The target is uroporphyrinogen-III C-methyltransferase from Rhodospirillales.

Target sequence: MTSVFLVGAGPGDPDLLTVKALRLLQTADVVLHDSLVGKKILTLVSNKARLVDVGKRCGKTSAAQGEICRLLVAEARAGYRVVRLKGGDPMVFGRATEEMDALRETGIAFEVVPGITAATAAAAALQISLTRREVARSVHFLTGHGAAGGLPEHDWVALARGGGTLAVYMGAQTLPGLAAHLIEAGMSPDTPALAVENAALPGQRVLSGTLGALPRLLATAAPEGPVLVLIGQALADEAVAQGTLAAAVAG

Starting binder sequence: NKKIEKQAGMAEKYPEKQWKFAVKMAKRFGVNVEDYDSPQDFMRAFLERMEKHGMPEYIIARLLQ

In silico complex, binder last:
């Protein structure tokens, strides 16, 4: 008997919710949501449910994750049907493991519901495939921000040699270092690269360039919303130009 | 070029690992350390090539710290 659901909200567009996510939002007793979950999605929650912004309730420090886990357990033990609503997909840089571990340790049954992650949302909005036969046969999801802050260690040589598309989450601040490491490791500074602010949302902005030039372009743009960075030959000028035109018309 | 001279002087103060990083990175911009008689001339050429690719010089300053 499941009492807790770890649910992906997608990028913020209500039309990109899964049917299961929508049903759970409409039948929940309590919804614990990240501060960045879009207001439009929150309007779909049952008017009888209690909404808790865990970013405001628990703070934004590393200790806050422990408090979120304790709150999940407490609400479930009180007999409530709990939806933990996370932006994007819970299993992609969402810290779901800590929450699942807390629920397992306390004997609370739970389910995980996937959501549209930023990389696939951005690719769809730009109409640029992350994979292309003979050009990019793999996609790598990377974080640009480690638990200790700053750019985490990665196997730069493997990433530079792999020939796939790199999708960098939380990398806006560390992009200069990330680009330098990839170039040093063997990636051409002319490799196509994009920065997508607010992917799949009305405020979407796309910066198009090369791996070498993108850090300056992004710093100049001074983005305020979440930024996803895409790097790789699958993003070549022909595909990027077409996707950039479509995004400009939509935004 | 005062920026290039400043960066070349700082390169002599860094551990061998940071220098090797700069040499490998410069190679991707088409700047080979073997083509220069001095570290200062090499760094000048590297920084100029970075700027032509749109990549700002301060990235190297951060990495050499």

All structures here are computed, and so is every verdict on whether a swap strengthens, weakens or maintains binding; nothing has been measured.

Trial 1 makes the swaps F21->Y and M55->W in the starting design, the first incumbent. F21, in the binder's second helix, rests against target A180, H181 and E184, while M55, in its fourth, lies across target A179, A180, I183 and G212. The result is a predicted loss. The variant cannot be placed reliably, so its contacts are unknown. A rigid indole may fit this surface less well than a flexible methionine, though the new hydroxyl at position 21 could also be responsible.

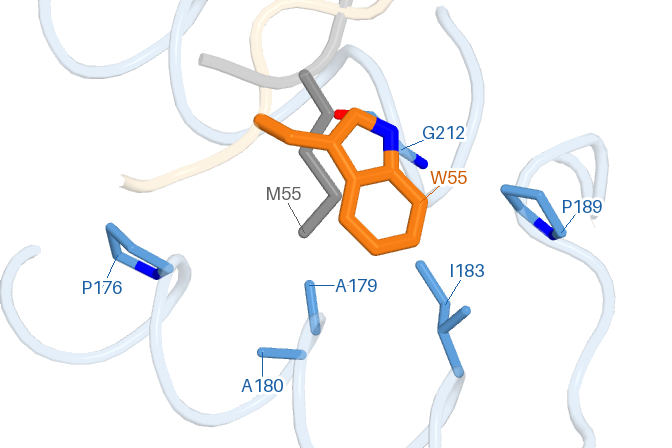
M55->W near target A179, A180, I183 and G212, with the old side chain gray, the new one orange and target residues blue. The close-ups each come from a single predicted structure, whose polar contacts are dashed; the text counts only contacts that most of the models share.

Trial 2 combines E51->D with Y58->E. E51, in the binder's third helix, forms a salt bridge with target R216, and Y58, in the fourth, only grazes target P176. A large predicted loss follows, with no dependable binding geometry. Aspartate keeps the charge but has less reach, while glutamate replaces an aromatic ring with a charge near a nonpolar patch. Either could plausibly hurt.

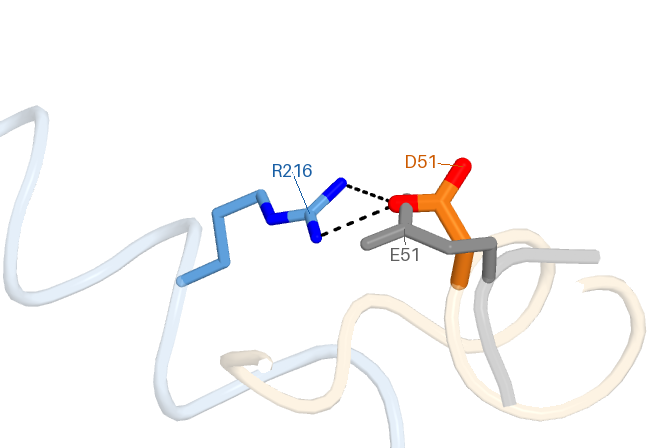
E51->D beside target R216.

Trial 3 tries M55->F and Y58->I, changing the methionine over target A179, A180, I183 and G212 and the tyrosine at the edge of target P176. This is a large predicted loss, and the binder's position becomes uncertain. Both new residues are hydrophobic, which suggests that shape matters as well as greasiness: neither a stiff ring nor a branched chain copies the residue it replaces.

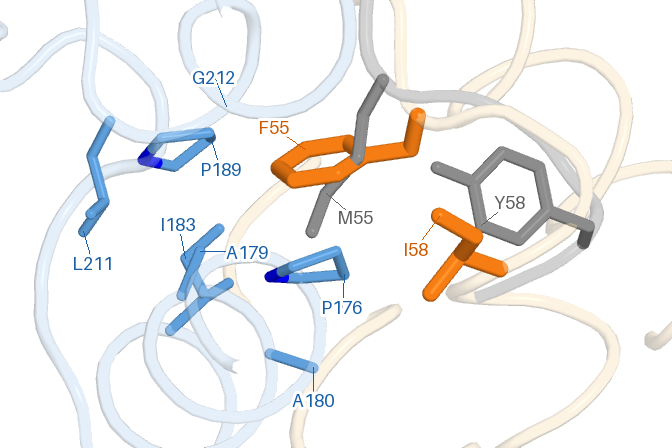
M55->F and Y58->I laid onto the earlier design's pose, near target P176, A179, A180 and I183.

Trial 4 pairs M25->F with I59->Y. M25, in the binder's second helix, sits against target A180, I183 and E184, and I59, in the fourth, meets target P176. The pair brings a large predicted loss. No trustworthy pose emerges, but two bulkier aromatic side chains might crowd the target helix or disturb the binder's own packing.

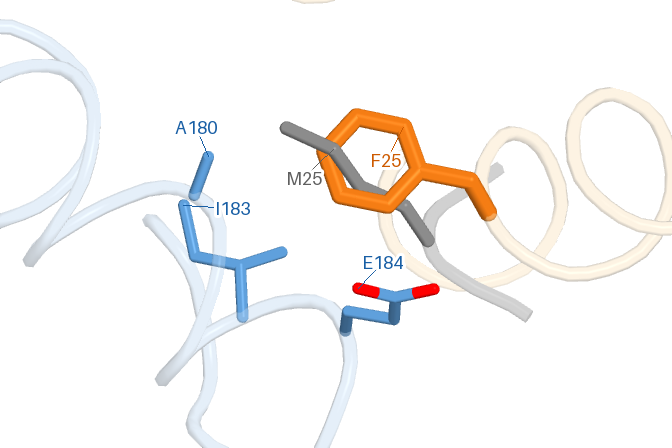
M25->F beside target A180, I183 and E184.

In trial 5, E51->L and H53->E alter the binder's third helix, where E51 pairs with target R216 and H53 leans on the target's loop residue P189. The predicted loss is large, and the docking is unresolved. Leucine cannot form a salt bridge, and the new glutamate may be unwelcome near the target's acidic D190, but the two effects cannot be separated.

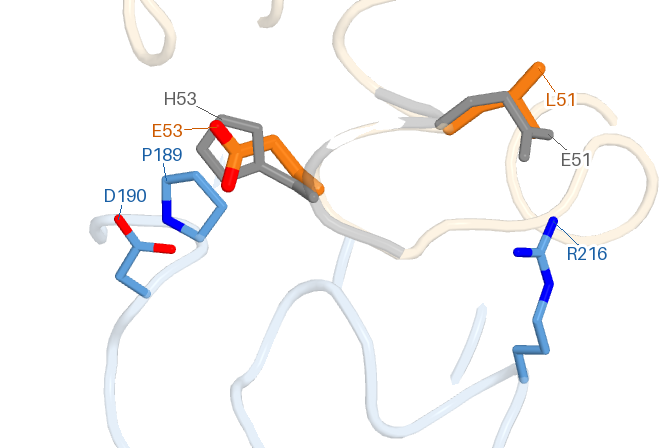
H53->E and E51->L laid onto the earlier design's pose, with target P189, D190 and R216.

Trial 6 introduces K24->R and M55->E. K24, in the binder's second helix, lies against target E184 and forms a salt bridge with it; M55 covers the patch around target A180 and I183. Together they give a large predicted loss, without a credible pose. Arginine retains the positive charge, so the likelier culprit is the glutamate, whose carboxylate would be costly to bury against nonpolar side chains. That remains an inference, since neither swap is tested alone.

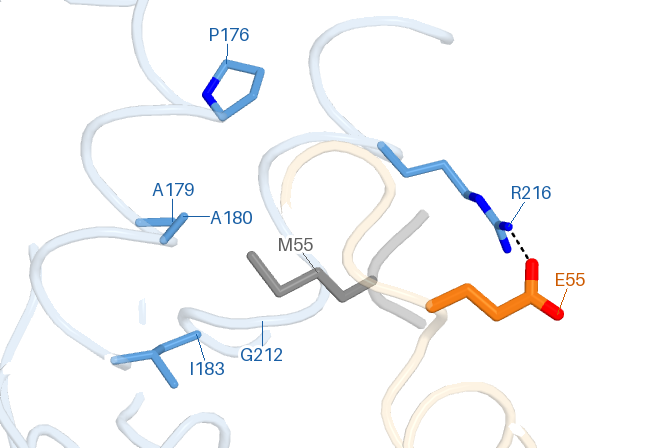
M55->E among target P176, A179, A180, I183 and G212.

Trial 7 applies R28->L and E51->D. R28, in the binder's second helix, touches target I183 and G186, and E51 is the partner of target R216. The outcome is a large predicted loss, with no settled placement. E51->D is shared with trial 2, making the shorter acid a suspect, although the leucine's role is unknown.

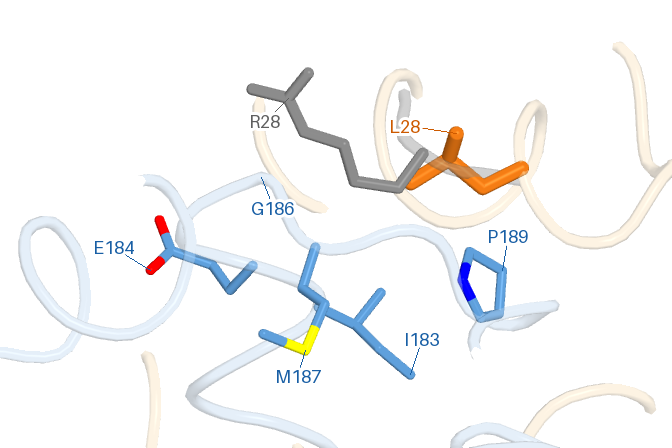
R28->L near target I183, G186 and P189.

Trial 8 changes the same positions with R28->S and E51->I, replacing the arginine beside target I183 and G186 and the glutamate that bridges to target R216. A large loss is predicted, and the complex is again poorly defined. Isoleucine removes the charge and, being beta-branched, suits a helix less well than glutamate. That could suffice, so the result says little about the serine itself.

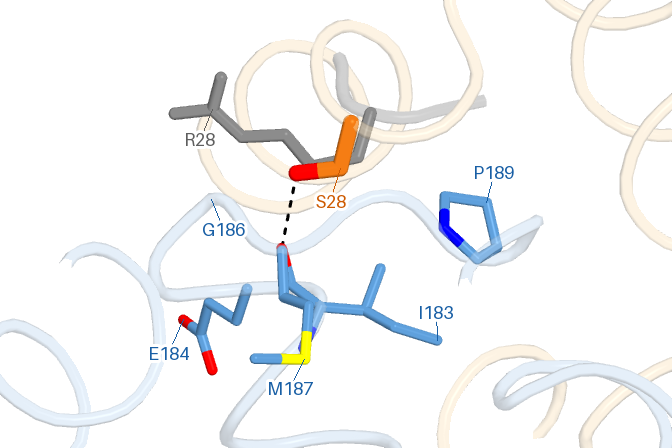
R28->S with target I183, G186 and P189 nearby.

Trial 9 brings together E51->D and I59->Y, at the binder's contacts with target R216 and P176 respectively. It yields a large predicted loss and no reliable pose. A weakened salt bridge and crowding near the proline are both possible, but each swap has so far appeared only alongside another, so neither can be singled out.

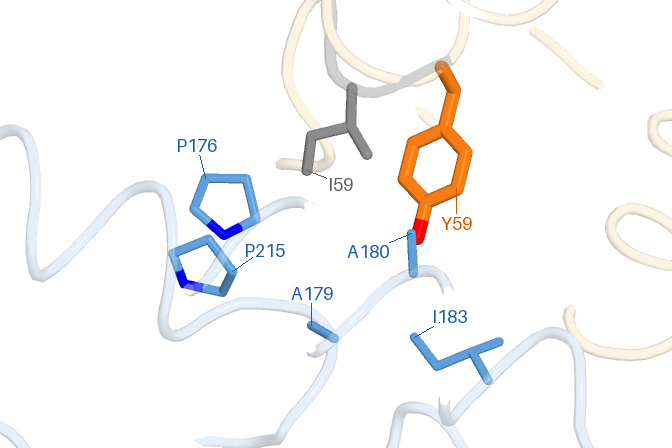
I59->Y near target P176, A179 and A180.

Trial 10 makes R28->H and G54->T. R28 contacts target I183 and G186, while G54, in the loop between the binder's third and fourth helices, brushes target G212, A213 and R216. The prediction is a large loss, with the binding arrangement left uncertain. Glycine allows backbone angles that threonine tolerates poorly, so the loop may be strained, though the histidine could contribute too.

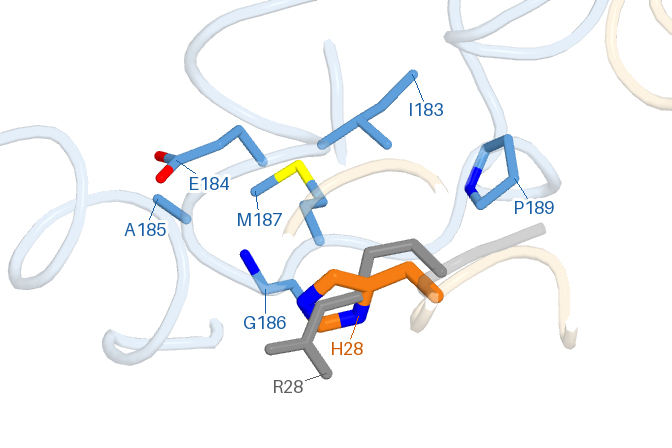
R28->H laid onto the earlier design's pose, near target I183, E184, G186 and P189.

Trial 11 puts P56->L and Y58->F into the binder's fourth helix. P56 rests against target R216, and Y58 makes only glancing contact with target P176. The result is a large predicted gain, and this design becomes the incumbent. The pose shifts: F58 now lies against target G177, A180 and H181, while L56 has no persistent contact with the target.

Elsewhere, binder R62 gains a salt bridge with target E184, E51 gains a backbone hydrogen bond to target R216, and H53 meets target G212. Binder F21 leaves target A180 and H181, and K24 stops lying against target E184. The target's glycine and alanine probably leave a shallow, flat surface that suits a phenyl ring with no hydroxyl to bury. Replacing proline may also let the binder's helix settle differently, so the credit belongs to the pair.

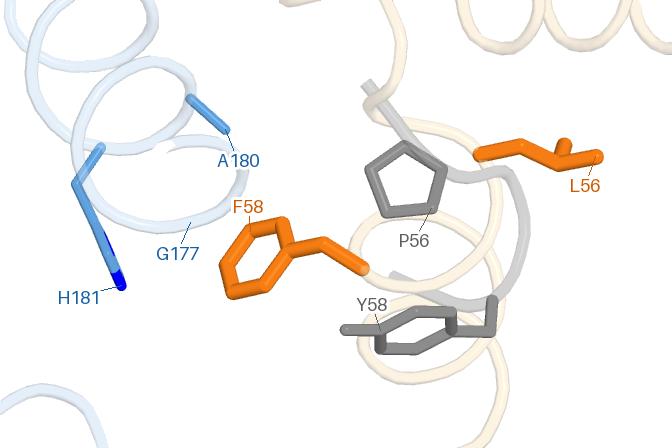
Y58->F and P56->L, with the old binder laid onto the new pose, beside target G177, A180 and H181.

Trial 12 tests A61->S and L64->S on this incumbent. Both sit in the binder's fourth helix, and neither has a lasting contact with the target. Predicted binding is essentially unchanged, so the swaps are not kept. The serines also stay clear of the target, which probably explains why small polar residues are tolerated here.

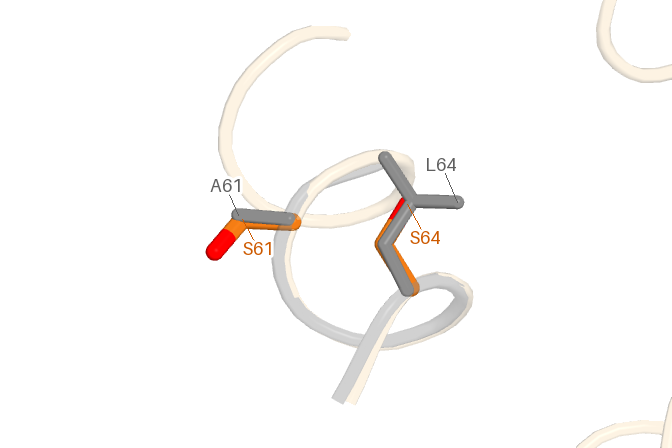
A61->S and L64->S, with no target residue close enough to be drawn.

Trial 13 combines H53->Y and A61->E. H53 now sits against target G212, whereas A61 is off the interface. A large predicted loss results. Y53 touches target G212 and also A213, and E61 makes no consistent contact, so the contacts do not explain the drop. The larger ring may hinder close approach to the target's backbone, or the added charge may act indirectly.

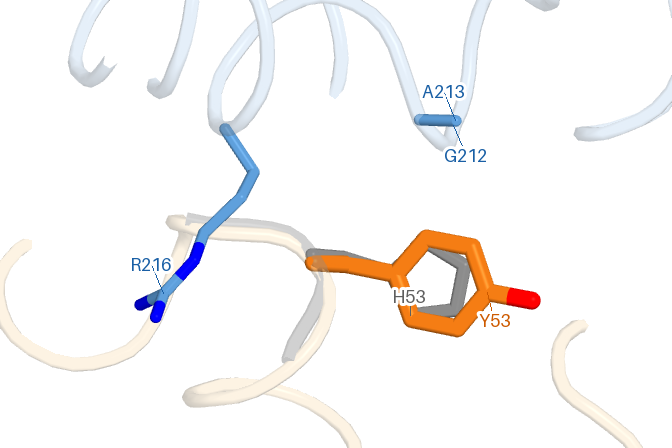
H53->Y beside target G212, A213 and R216.

Trial 14 makes E51->D and F58->M. E51 has a backbone hydrogen bond to target R216, and F58 covers target G177, A180 and H181. The pair produces a large predicted loss. D51 keeps the hydrogen bond. M58 reaches target P176, G177 and A180 but not H181, and binder M55 loses its contact with target A180. A flexible thioether probably substitutes poorly for a flat ring here, although the aspartate may add to the cost.

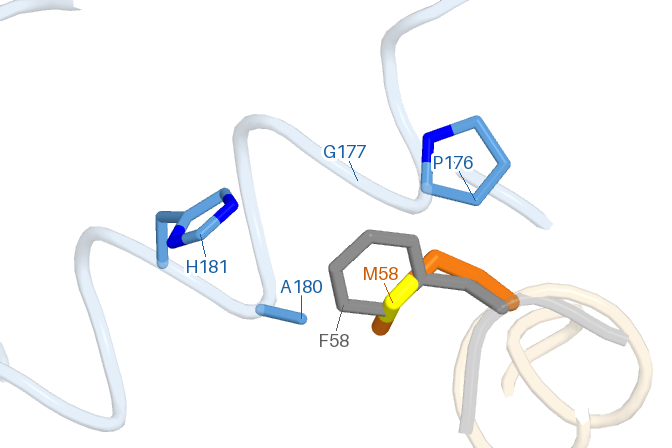
F58->M among target P176, G177, A180 and H181.

Trial 15 couples F58->M with R62->K, changing the ring over target G177, A180 and H181 and the fourth-helix arginine that pairs with target E184. Here the predicted loss is again large. K62 preserves the salt bridge, while M58 touches target G177 and A180 and once more misses H181. The same missing contact in two variants points toward the methionine, though lysine is not necessarily as good as arginine.

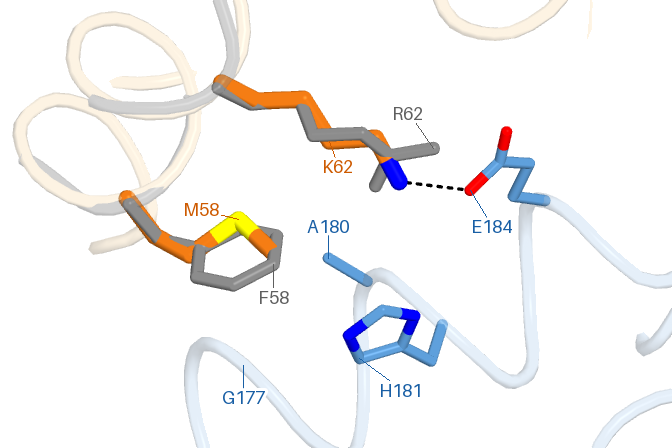
F58->M and R62->K with target G177, A180, H181 and E184.

Trial 16 tries F21->N and F58->N. In the incumbent, F21 touches target E184 and F58 spans target G177, A180 and H181. The change amounts to a large predicted loss. N21 has no stable target contact, and N58 retains only target G177. Binder R62 now lies against target H181 and hydrogen-bonds to it, but this does not compensate. Small polar amides probably leave uncovered the surface that the rings shielded from water.

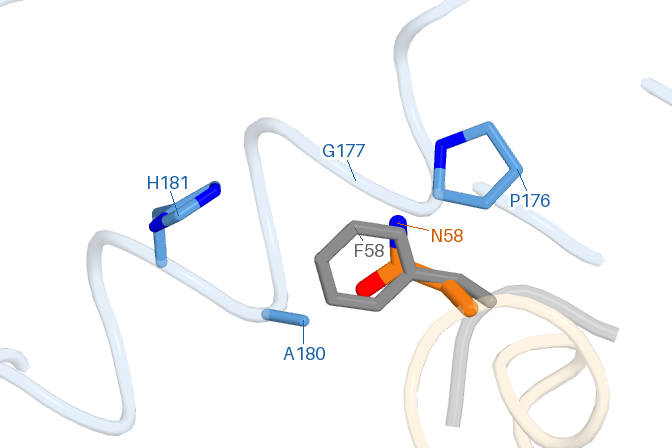
F58->N near target P176, G177, A180 and H181.

Trial 17 makes R28->S and H53->S. In the incumbent, R28 lies against target I183 and hydrogen-bonds to its backbone, while H53 rests on target G212. This is a predicted gain, and the variant becomes the incumbent. S28 touches target P189. S53 hydrogen-bonds to the backbone of target G212, and its own backbone bonds to that of target R216.

Binder K24 also gains a hydrogen bond to the backbone of target E184, F29 reaches target G212, and M55 trades target G212 for P176. Smaller side chains may let the binder nestle closer to the target's backbone, consistent with the loss seen with tyrosine at 53. Neither serine is isolated, and R28->S was part of a predicted loss in trial 8, so its value may depend on the pose and the accompanying swap.

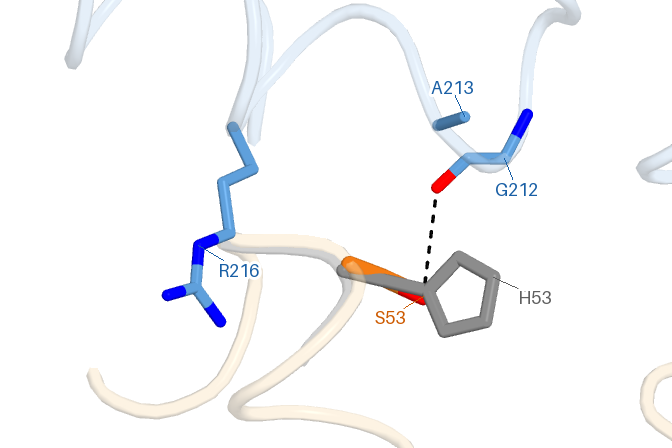
H53->S beside target G212, A213 and R216.

The best design overall is that of trial 17, carrying R28->S, H53->S, P56->L and Y58->F. It shows a large predicted gain over the start, and its interface is modelled with confidence.

Final binder sequence: NKKIEKQAGMAEKYPEKQWKFAVKMAKSFGVNVEDYDSPQDFMRAFLERMEKSGMLEFIIARLLQ

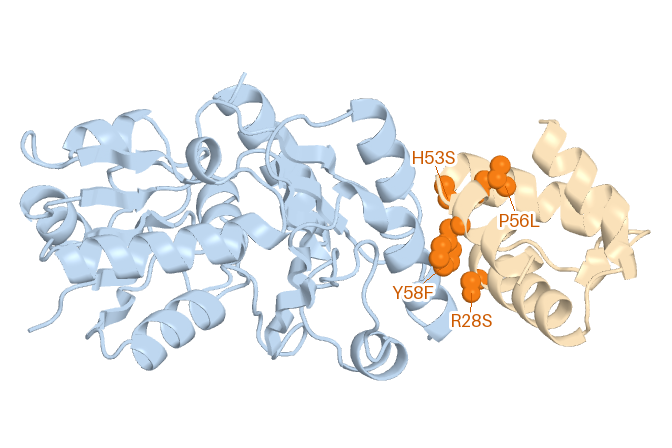
The whole final complex, with the target pale blue, the binder pale orange and side chains that differ from the start as orange spheres.

The predictions favor a binder that covers the target helix from P176 to E184 with well-fitted nonpolar side chains. Phenylalanine is favored at binder position 58, over target G177, A180 and H181. Flexible methionines suit position 25, against target A180, I183 and E184, and position 55, against target P176, A179 and A180. Binder F29 extends this cover to target I183, P189 and G212, and F21 flanks target E184.

Around that core, the predictions favor positive side chains near target E184, with binder R62 forming a salt bridge and K24 bonding to the backbone. They also favor small serines at binder 28, beside target P189, and at 53, bonding to the backbone of target G212 and R216. Binder L56 is worth keeping with F58, despite making no direct contact, while positions 61 and 64 tolerate serine.

The changes to avoid, on these predictions, are methionine or asparagine at binder 58, aromatics or an acid at 55, and larger rings at 25, 53 or 59. Every variant replacing binder E51 or G54 also shows a predicted loss. Because all swaps come in pairs, these cautions are provisional, and the best supported is to keep the phenyl ring at 58.